# Shaping a nanobody interface against a Paraglaciecola toxin

The target was a toxin from Paraglaciecola sp. MB-3u-78, possibly a single domain of the full protein. Its site combined a helix rich in charged residues with strands and loops bearing hydrophobic side chains.

Target sequence: MKYKLHQEAIEDLKEIGRYTLKHHGKNQRNIYLQGINKHFESLADMPLMGRPRNEIKEGYYSSEYKKHVIFYLIQENFIEVLGVLHETMLPERHL

Starting nanobody, 119 residues: QVQLVESGGGLVQAGGSLRLSCAASGSIFSIFFEGWYRQAPGKQRELVATIYGDGITDYADSVKGRFTISRDNAKNTVYLQMNSLKPEDTAVYYCRHRLFSGSGLGYYWGQGTQVTVSS

Predicted starting complex, target first:
């Protein structure tokens, strides 16, 4: 199974890259973003390894990578990545 | 439906101050971060300041020490206090929020407010 990035998830990755570059340098930014991309590949191979998040919206899933949480949908032949957000920003369990 | 409305822009002399407001309304479940962007004529839109859900703030180097972002959770309003304004700060200022709403996860933008700093 493949993965696709929603435009808003691309914007999230740009924000992560900007923050990481500013605070940790170019090398760490590249390593961290590459790690996130490899995690997307793992989710595409095993879409149900994530946690269902239907309390937020029907069909949403989430999965953690280090300090970030990836939100995604499982489609017929691919996963669609909706966003990549820092763990400290997570909504409350029941909103 | 989530709406963001900026206010507080205008014309000000160099060295002066302005306070921008961004009021959010609608079915908002949680906010991941809120920020201010600006776009000067002929330039790309750039990040000015961000405030995260945990209260941590971050600023562009060009405004650090002069601008302060803050939030009033009771009013769902984010502020940008702009001090020691320079002509280079002239731009349309936009607020942007990353949040969960009744429509799911999204980015939301305001329509912008003009800030003009005369010398």
């Amino acid at each position: 199974m493949k993965y696709k990035l929603h435009q808003e998830a691309i914007e999230d990755l740009k924000e992560i890259g900007r923050y990481t570059l500013k605070h940790h340098g170019k090398n760490q930014r590249n390593i961290y973003l590459q790690g996130i991309n490899k995690h997307f590949e793992s989710l595409a191979d095993m879409p149900l390894m994530g946690r269902p998040r239907n309390e937020i919206k029907e069909g949403y899933y989430s999965s953690e990578y280090k300090k970030h949480v990836i939100f995604y949908l499982i489609q017929e032949n691919f996963i669609e990545v909706l966003g990549v957000l820092h763990e400290t920003m997570l909504p409350e369990r029941h909103l | 439906q989530v709406q963001l409305v900026e206010s507080g822009g205008g014309l000000v002399q160099a060295g002066g101050s302005l306070r921008l407001s961004c009021a959010a309304s609608g079915s908002i479940f949680s906010i991941f971060f809120e920020g201010w962007y600006r776009q000067a004529p002929g330039k790309q839109r750039e990040l000015v300041a961000t405030i995260y859900g945990d209260g941590i703030t971050d600023y562009a180097d060009s405004v650090k020490g002069r601008f302060t972002i803050s939030r009033d959770n009771a009013k769902n309003t984010v502020y940008l206090q702009m001090n020691s304004l320079k002509p280079e700060d002239t731009a349309v200022y936009y607020c942007r929020h990353r949040l969960f709403s009744g429509s799911g996860l999204g980015y939301y933008w305001g329509q912008g407010t003009q800030v003009t700093v005369s010398s």

Numbering runs sequentially along each chain, without an antibody scheme. All structures and binding outcomes were computed, and none was tested experimentally. Each round mutated the best design so far, called the reference, and was compared with it.

## The CDR loops at the helix and its surroundings

Round 1 combined Y52R in CDR2 with Y107L in CDR3. Binder Tyr52 had hydrogen-bonded to target Glu15, while binder Tyr107 lay against the toxin's Glu8, Glu11 and Asp12. The pair greatly enhanced predicted binding and became the reference. Arg52 now hydrogen-bonded to the toxin's His86 and Thr88 and rested on its Met89, while Leu107 stayed against Glu8 and Glu11. This round alone could not divide the credit.

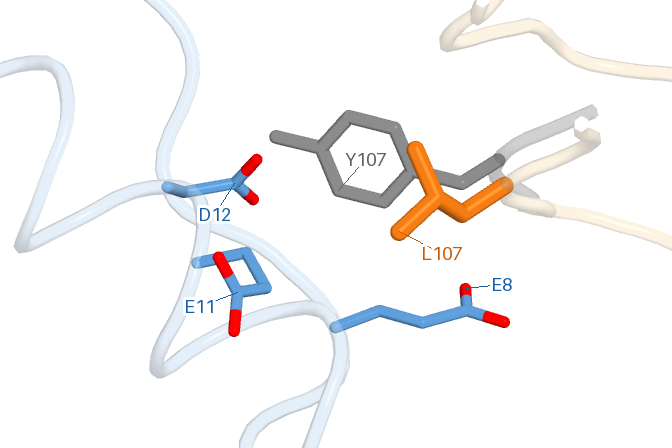
Y107L beside target Glu8, Glu11 and Asp12, with the old side chain gray, the new one orange and target residues blue. Dashes in these pictures mark polar contacts in a single prediction; the text follows the consensus of the predictions, so the two can differ.

Round 2 modified CDR1 through F29I, where phenylalanine had only grazed target Arg93. Predicted affinity held steady, and the reference stayed. Isoleucine merely brushed target Arg93 and His94, suggesting a peripheral position.

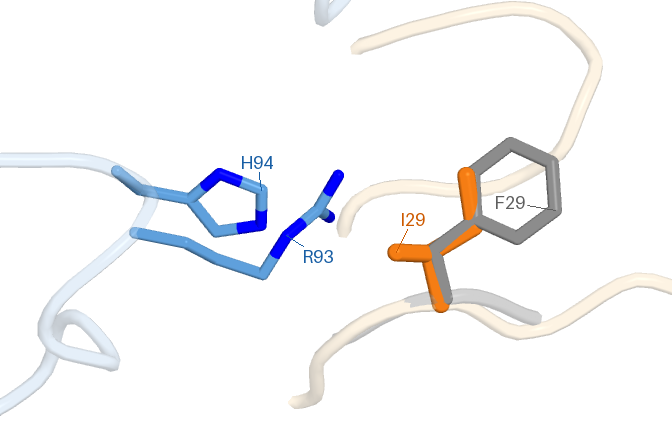
F29I near target Arg93 and His94.

Round 3 tested L107Y, reversing the mutation that had placed leucine against target Glu8 and Glu11. The result was a loss in predicted affinity. Tyrosine regained its hydrogen bond to target Asp12, but binder Arg52 lost its bond to target Thr88, and binder Arg98 no longer rested on Glu8. The ring may have unsettled other contacts.

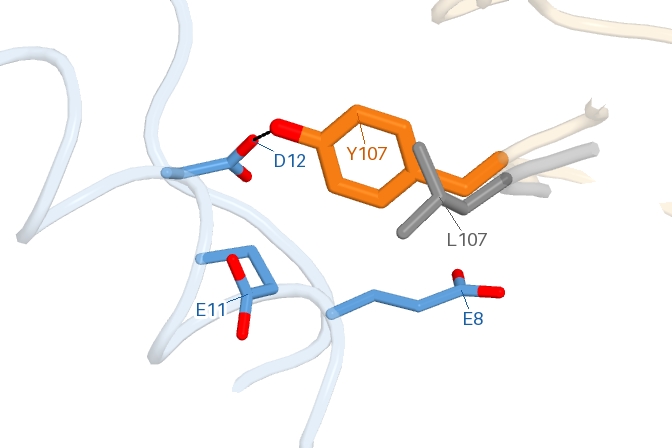
L107Y beside target Glu8, Glu11 and Asp12.

In round 4, G106M replaced a CDR3 glycine that scarcely reached target Glu8. It made modeled binding weaker. Methionine found no lasting contact, and binder Arg98 lost its salt bridge to Glu8. The loop perhaps needed glycine's flexibility.

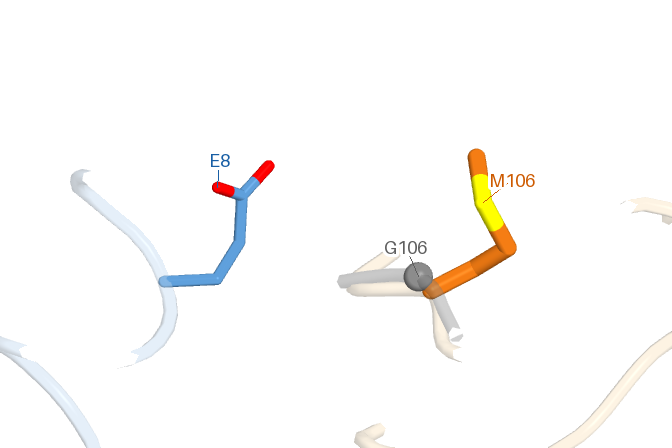
G106M near target Glu8.

Round 5 paired F32L with L107Y. Binder Phe32, in CDR1, had rested on target Leu85, Met89 and Leu90, and binder Leu107 on target Glu8 and Glu11. Against the reference, the pair lowered predicted affinity. Leu32 kept the same partners, while Tyr107 bonded to Asp12 and binder Arg98 again slipped off Glu8. The tyrosine alone might have explained the loss.

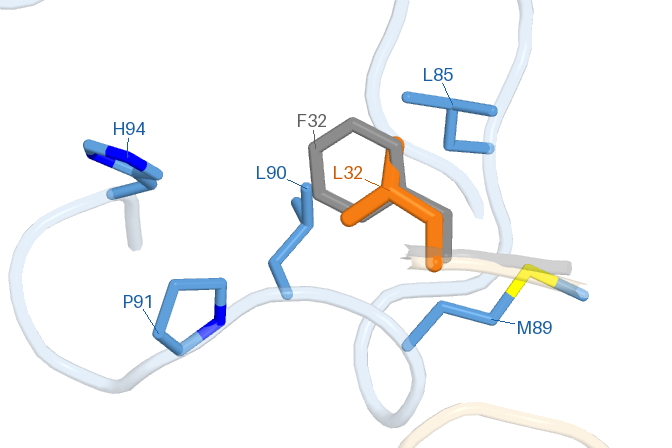
F32L among target Leu85, Met89 and Leu90.

Round 6 modeled L107K, exchanging the leucine on target Glu8 and Glu11 for a positive side chain. It appeared to impair binding severely. No reliable bound arrangement emerged, so complementary charge was evidently not enough here.

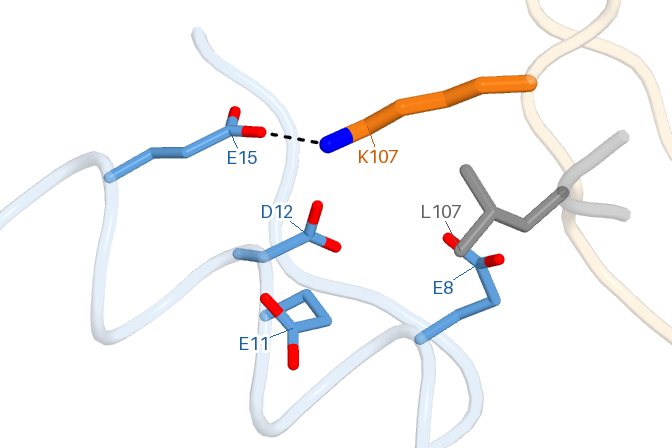
L107K near target Glu8, Glu11, Asp12 and Glu15.

Round 7 gave that leucine, beside the same glutamates, a negative replacement through L107D. Predicted affinity fell sharply, and the complex could not be placed with confidence. Repulsion was plausible, but the lysine result suggested that losing a nonpolar side chain also mattered.

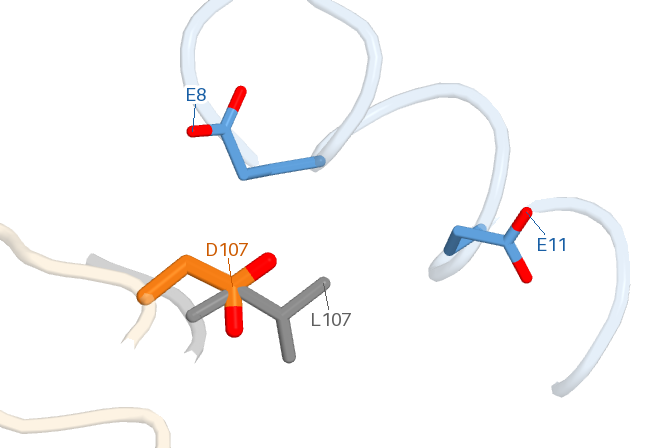
L107D near target Glu8 and Glu11.

Round 8 tried G106Y at the glycine skirting target Glu8, and brought a loss in computed affinity. Tyrosine made no persistent contact, and binder Arg52 lost its hydrogen bond to target His86. As with methionine, added bulk may have distorted the loop without reaching a partner.

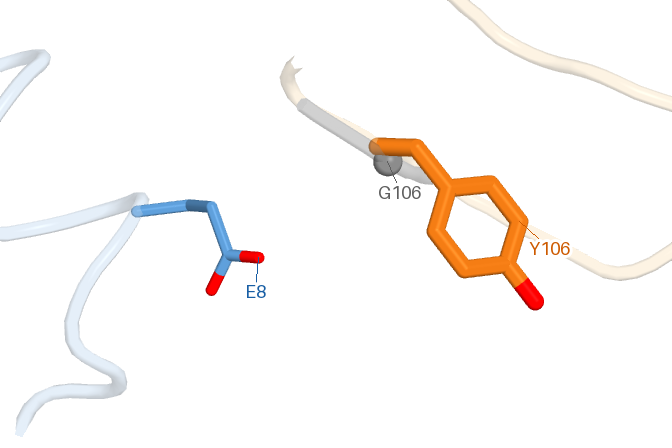
G106Y near target Glu8.

## The hydrophobic patch and the charges around it

Round 9 applied F32L alone, replacing the ring on target Leu85, Met89 and Leu90. It made predicted binding stronger and became the reference. Leucine kept those partners, and neighboring binder Phe33 gained contact with Met89. The smaller side chain probably allowed a closer fit, a benefit that Tyr107 had apparently masked in round 5.

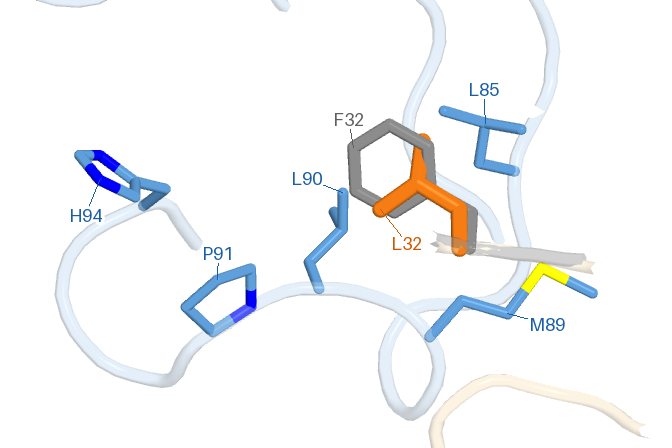
F32L against target Leu85, Met89 and Leu90.

In round 10, G104D altered a CDR3 glycine in faint contact with target Lys57 and Tyr60. Relative to the reference, it greatly lowered predicted affinity. Aspartate formed a salt bridge with Lys57, so the contacts did not explain the loss. Backbone strain was one possibility.

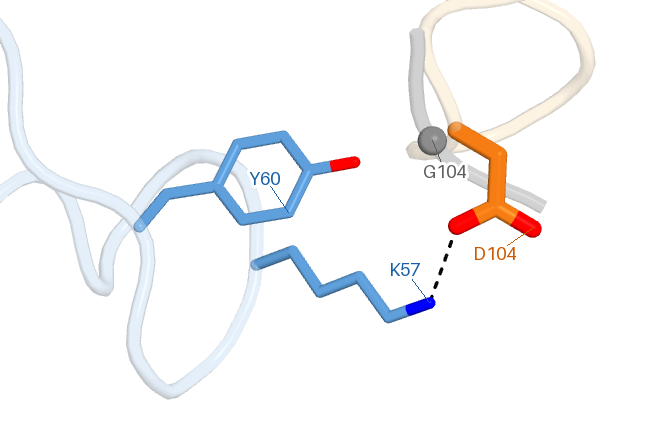
G104D beside target Lys57 and Tyr60.

Round 11 modeled F33R in CDR1, where phenylalanine lay against target Glu15 and Met89. It appeared to enhance binding and was carried forward. Arginine retained those contacts and formed salt bridges with target Asp12 and Glu15, while binder Arg96 gained one with target Glu11. Its long stem and charged tip seemed suited to this boundary between nonpolar and acidic surfaces.

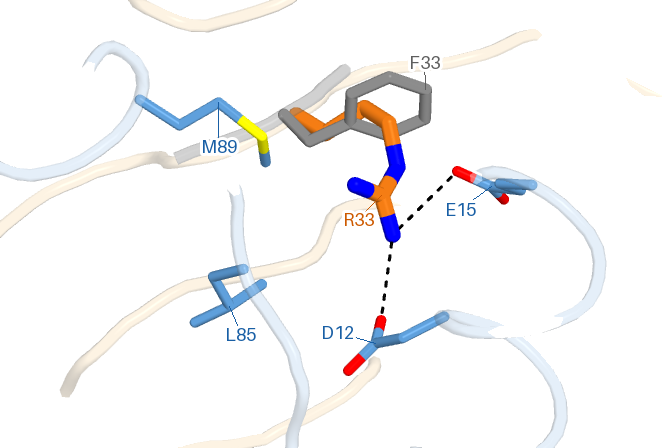
F33R among target Asp12, Glu15, Leu85 and Met89.

Round 12 changed CDR3 through F100V, replacing a ring nestled against target Ile56, Phe71 and His94. Predicted affinity dropped steeply. Valine rested only on target Leu90, and binder Arg33 lost its salt bridge to target Glu15. The short side chain probably left this hydrophobic recess underfilled.

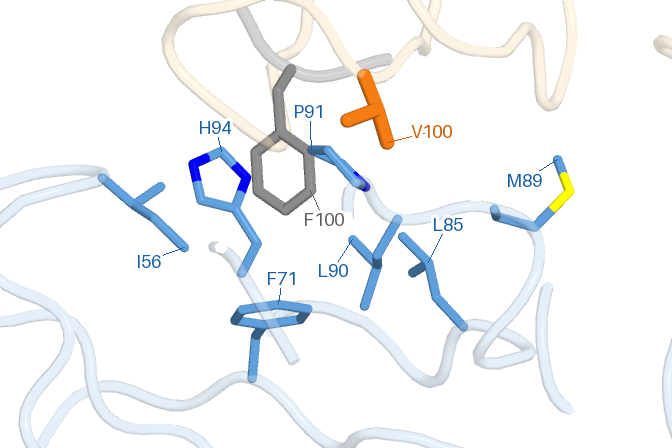
F100V among target Ile56, Phe71, Leu90 and His94.

Round 13 tested R98H in CDR3. The arginine had leaned on target Glu8, formed a salt bridge with Asp12 and hydrogen-bonded to the backbone of Leu82. The variant showed a large loss in predicted affinity, with no dependable placement on the toxin. Shorter and mostly neutral, histidine presumably could not link helix and strand as arginine had.

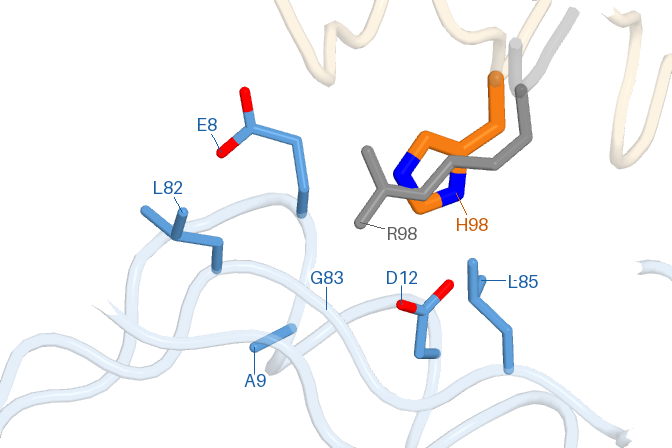
R98H near target Glu8, Asp12 and Leu82.

Round 14 combined F29Q, at the phenylalanine grazing target Arg93, with R98Y, at the arginine linking target Asp12 and Leu82. Together they made modeled binding much weaker. Gln29 made a backbone hydrogen bond with Arg93. Tyr98 hydrogen-bonded to Asp12, but the salt bridge and the bond to Leu82 were gone. Losing arginine was the likelier cause, although the mutations were not separated.

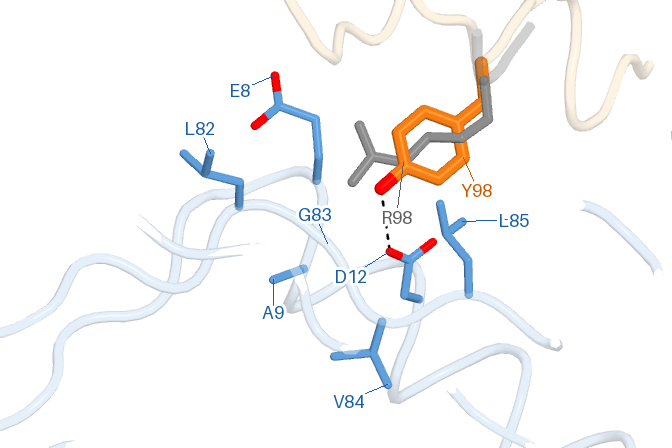
R98Y near target Glu8, Asp12, Leu82 and Leu85.

In round 15, L107R replaced the leucine resting on target Glu8. Compared with the reference, it lowered predicted affinity. Arginine formed salt bridges with target Glu8, Asp12 and Glu15, but binder Arg33 lost its bridge to Asp12. The arginines may have competed, and once more nonpolar leucine seemed the better fit.

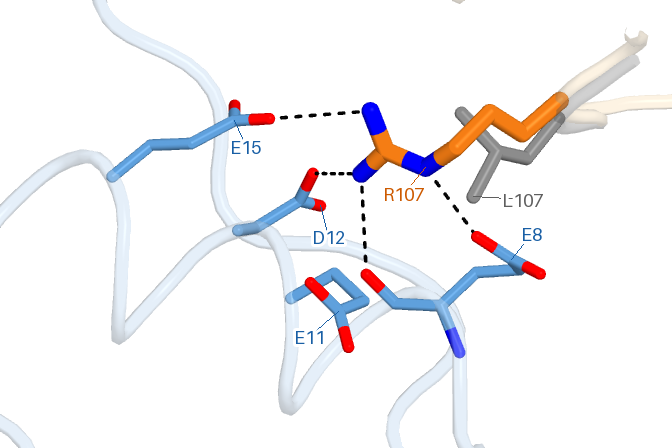
L107R beside target Glu8, Glu11, Asp12 and Glu15.

## Backbone contacts and CDR2

Round 16 modeled S103V at a CDR3 serine whose backbone hydrogen-bonded to target Lys57. It appeared to leave binding essentially unaffected and was not kept. Valine preserved that bond, which probably depended little on the side chain.

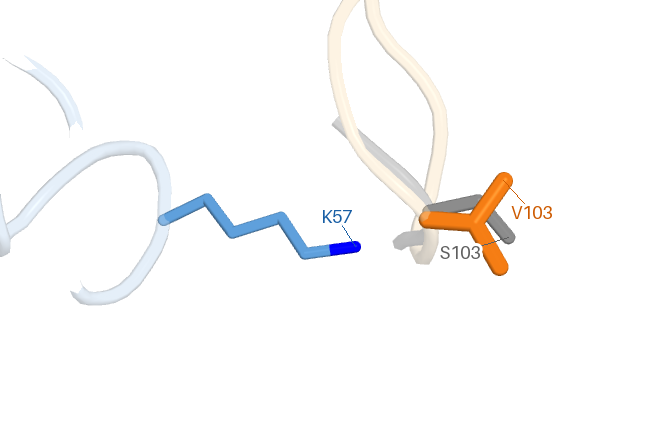
S103V beside target Lys57.

Round 17 modified CDR2 through G53S, at a glycine with no stable target contact. Predicted affinity rose, and the variant became the reference. Serine hydrogen-bonded to the backbone of target Met89, apparently adding a polar anchor with little extra bulk.

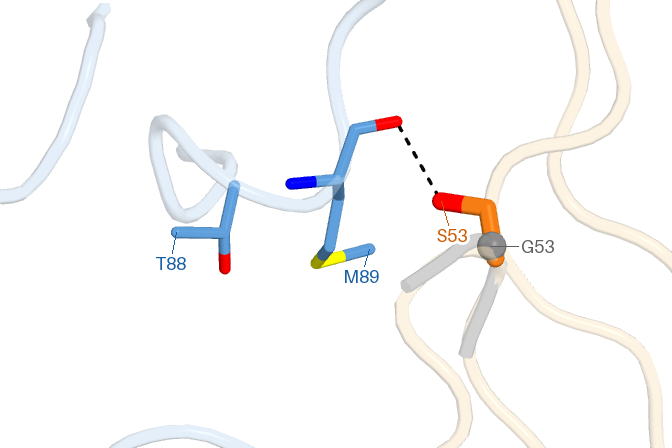
G53S beside target Thr88 and Met89.

Round 18 tested D54N in CDR2, where aspartate rested on target Thr88 and hydrogen-bonded to it. Predicted affinity showed no clear change, so the reference stood. Asparagine kept the packing but lost the bond, while binder Ser53 gained one to the Thr88 backbone. Gains and losses may have balanced.

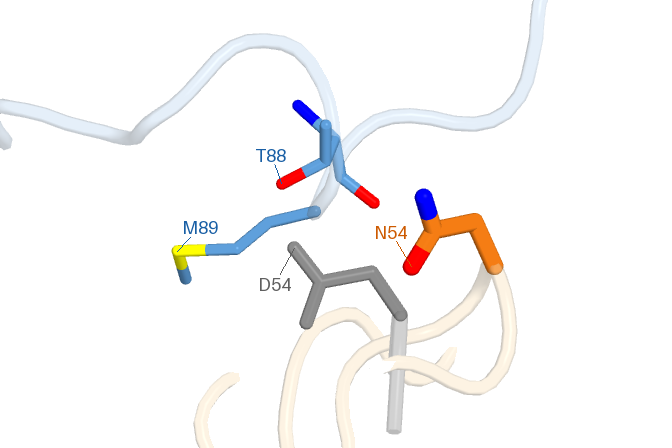
D54N beside target Thr88 and Met89.

Round 19 joined I56M to R98V. Binder Ile56, in CDR2, had lain against target Tyr19, while binder Arg98 engaged target Glu8, Asp12 and Leu82. The pair made predicted binding far weaker, and no trustworthy complex was obtained. Valine lacked arginine's reach and charge, a likely cause, but the effect of Met56 remained unknown.

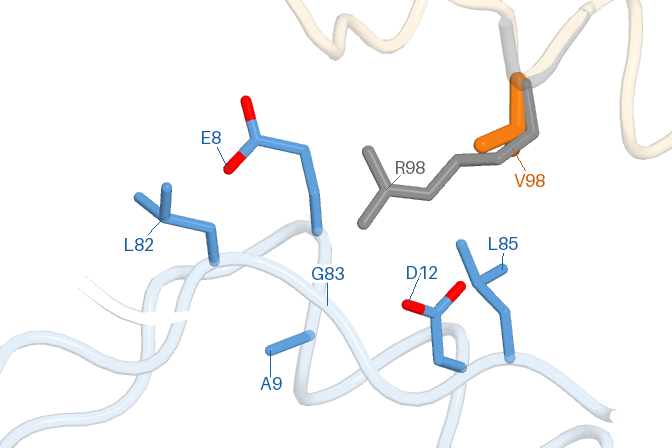
R98V laid onto the earlier design's pose, near target Glu8, Asp12 and Leu82.

## What the target asks of a binder

The best design came from round 17 and carried F32L, F33R, Y52R, G53S and Y107L. Its interface was modeled with confidence, and its predicted binding far exceeded that of the starting nanobody.

Final sequence: QVQLVESGGGLVQAGGSLRLSCAASGSIFSILREGWYRQAPGKQRELVATIRSDGITDYADSVKGRFTISRDNAKNTVYLQMNSLKPEDTAVYYCRHRLFSGSGLGLYWGQGTQVTVSS

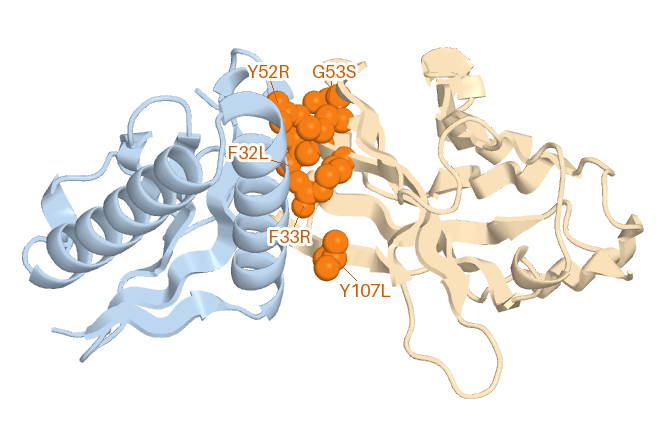
The whole final complex, with the target pale blue, the binder pale orange and side chains that differ from the start as orange spheres.

Along the toxin's acidic helix, the predictions favored well-placed arginines: binder Arg33 at Asp12 and Glu15, and binder Arg98 linking Asp12 to the Leu82 backbone. Binder position 107, over target Glu8, nevertheless did best with nonpolar leucine.

On the hydrophobic surface, they favored side chains sized to the space, with binder Leu32 on target Leu85, Met89 and Leu90, and the larger Phe100 against target Ile56, Phe71 and His94. Binder Leu105 also sat on this surface but was never varied. In CDR2, a small hydrogen-bonding serine suited position 53, beside the Arg52 that engaged target His86, Thr88 and Met89.

Binder positions 29, 54 and 103 tolerated the single mutations tried. The predictions argued against replacing binder Arg98, shrinking Phe100, giving up the glycines at 104 and 106, or putting tyrosine or a charge at 107. A new salt bridge was no guarantee of improvement, and seemed to help only when the rest of the interface could accommodate it.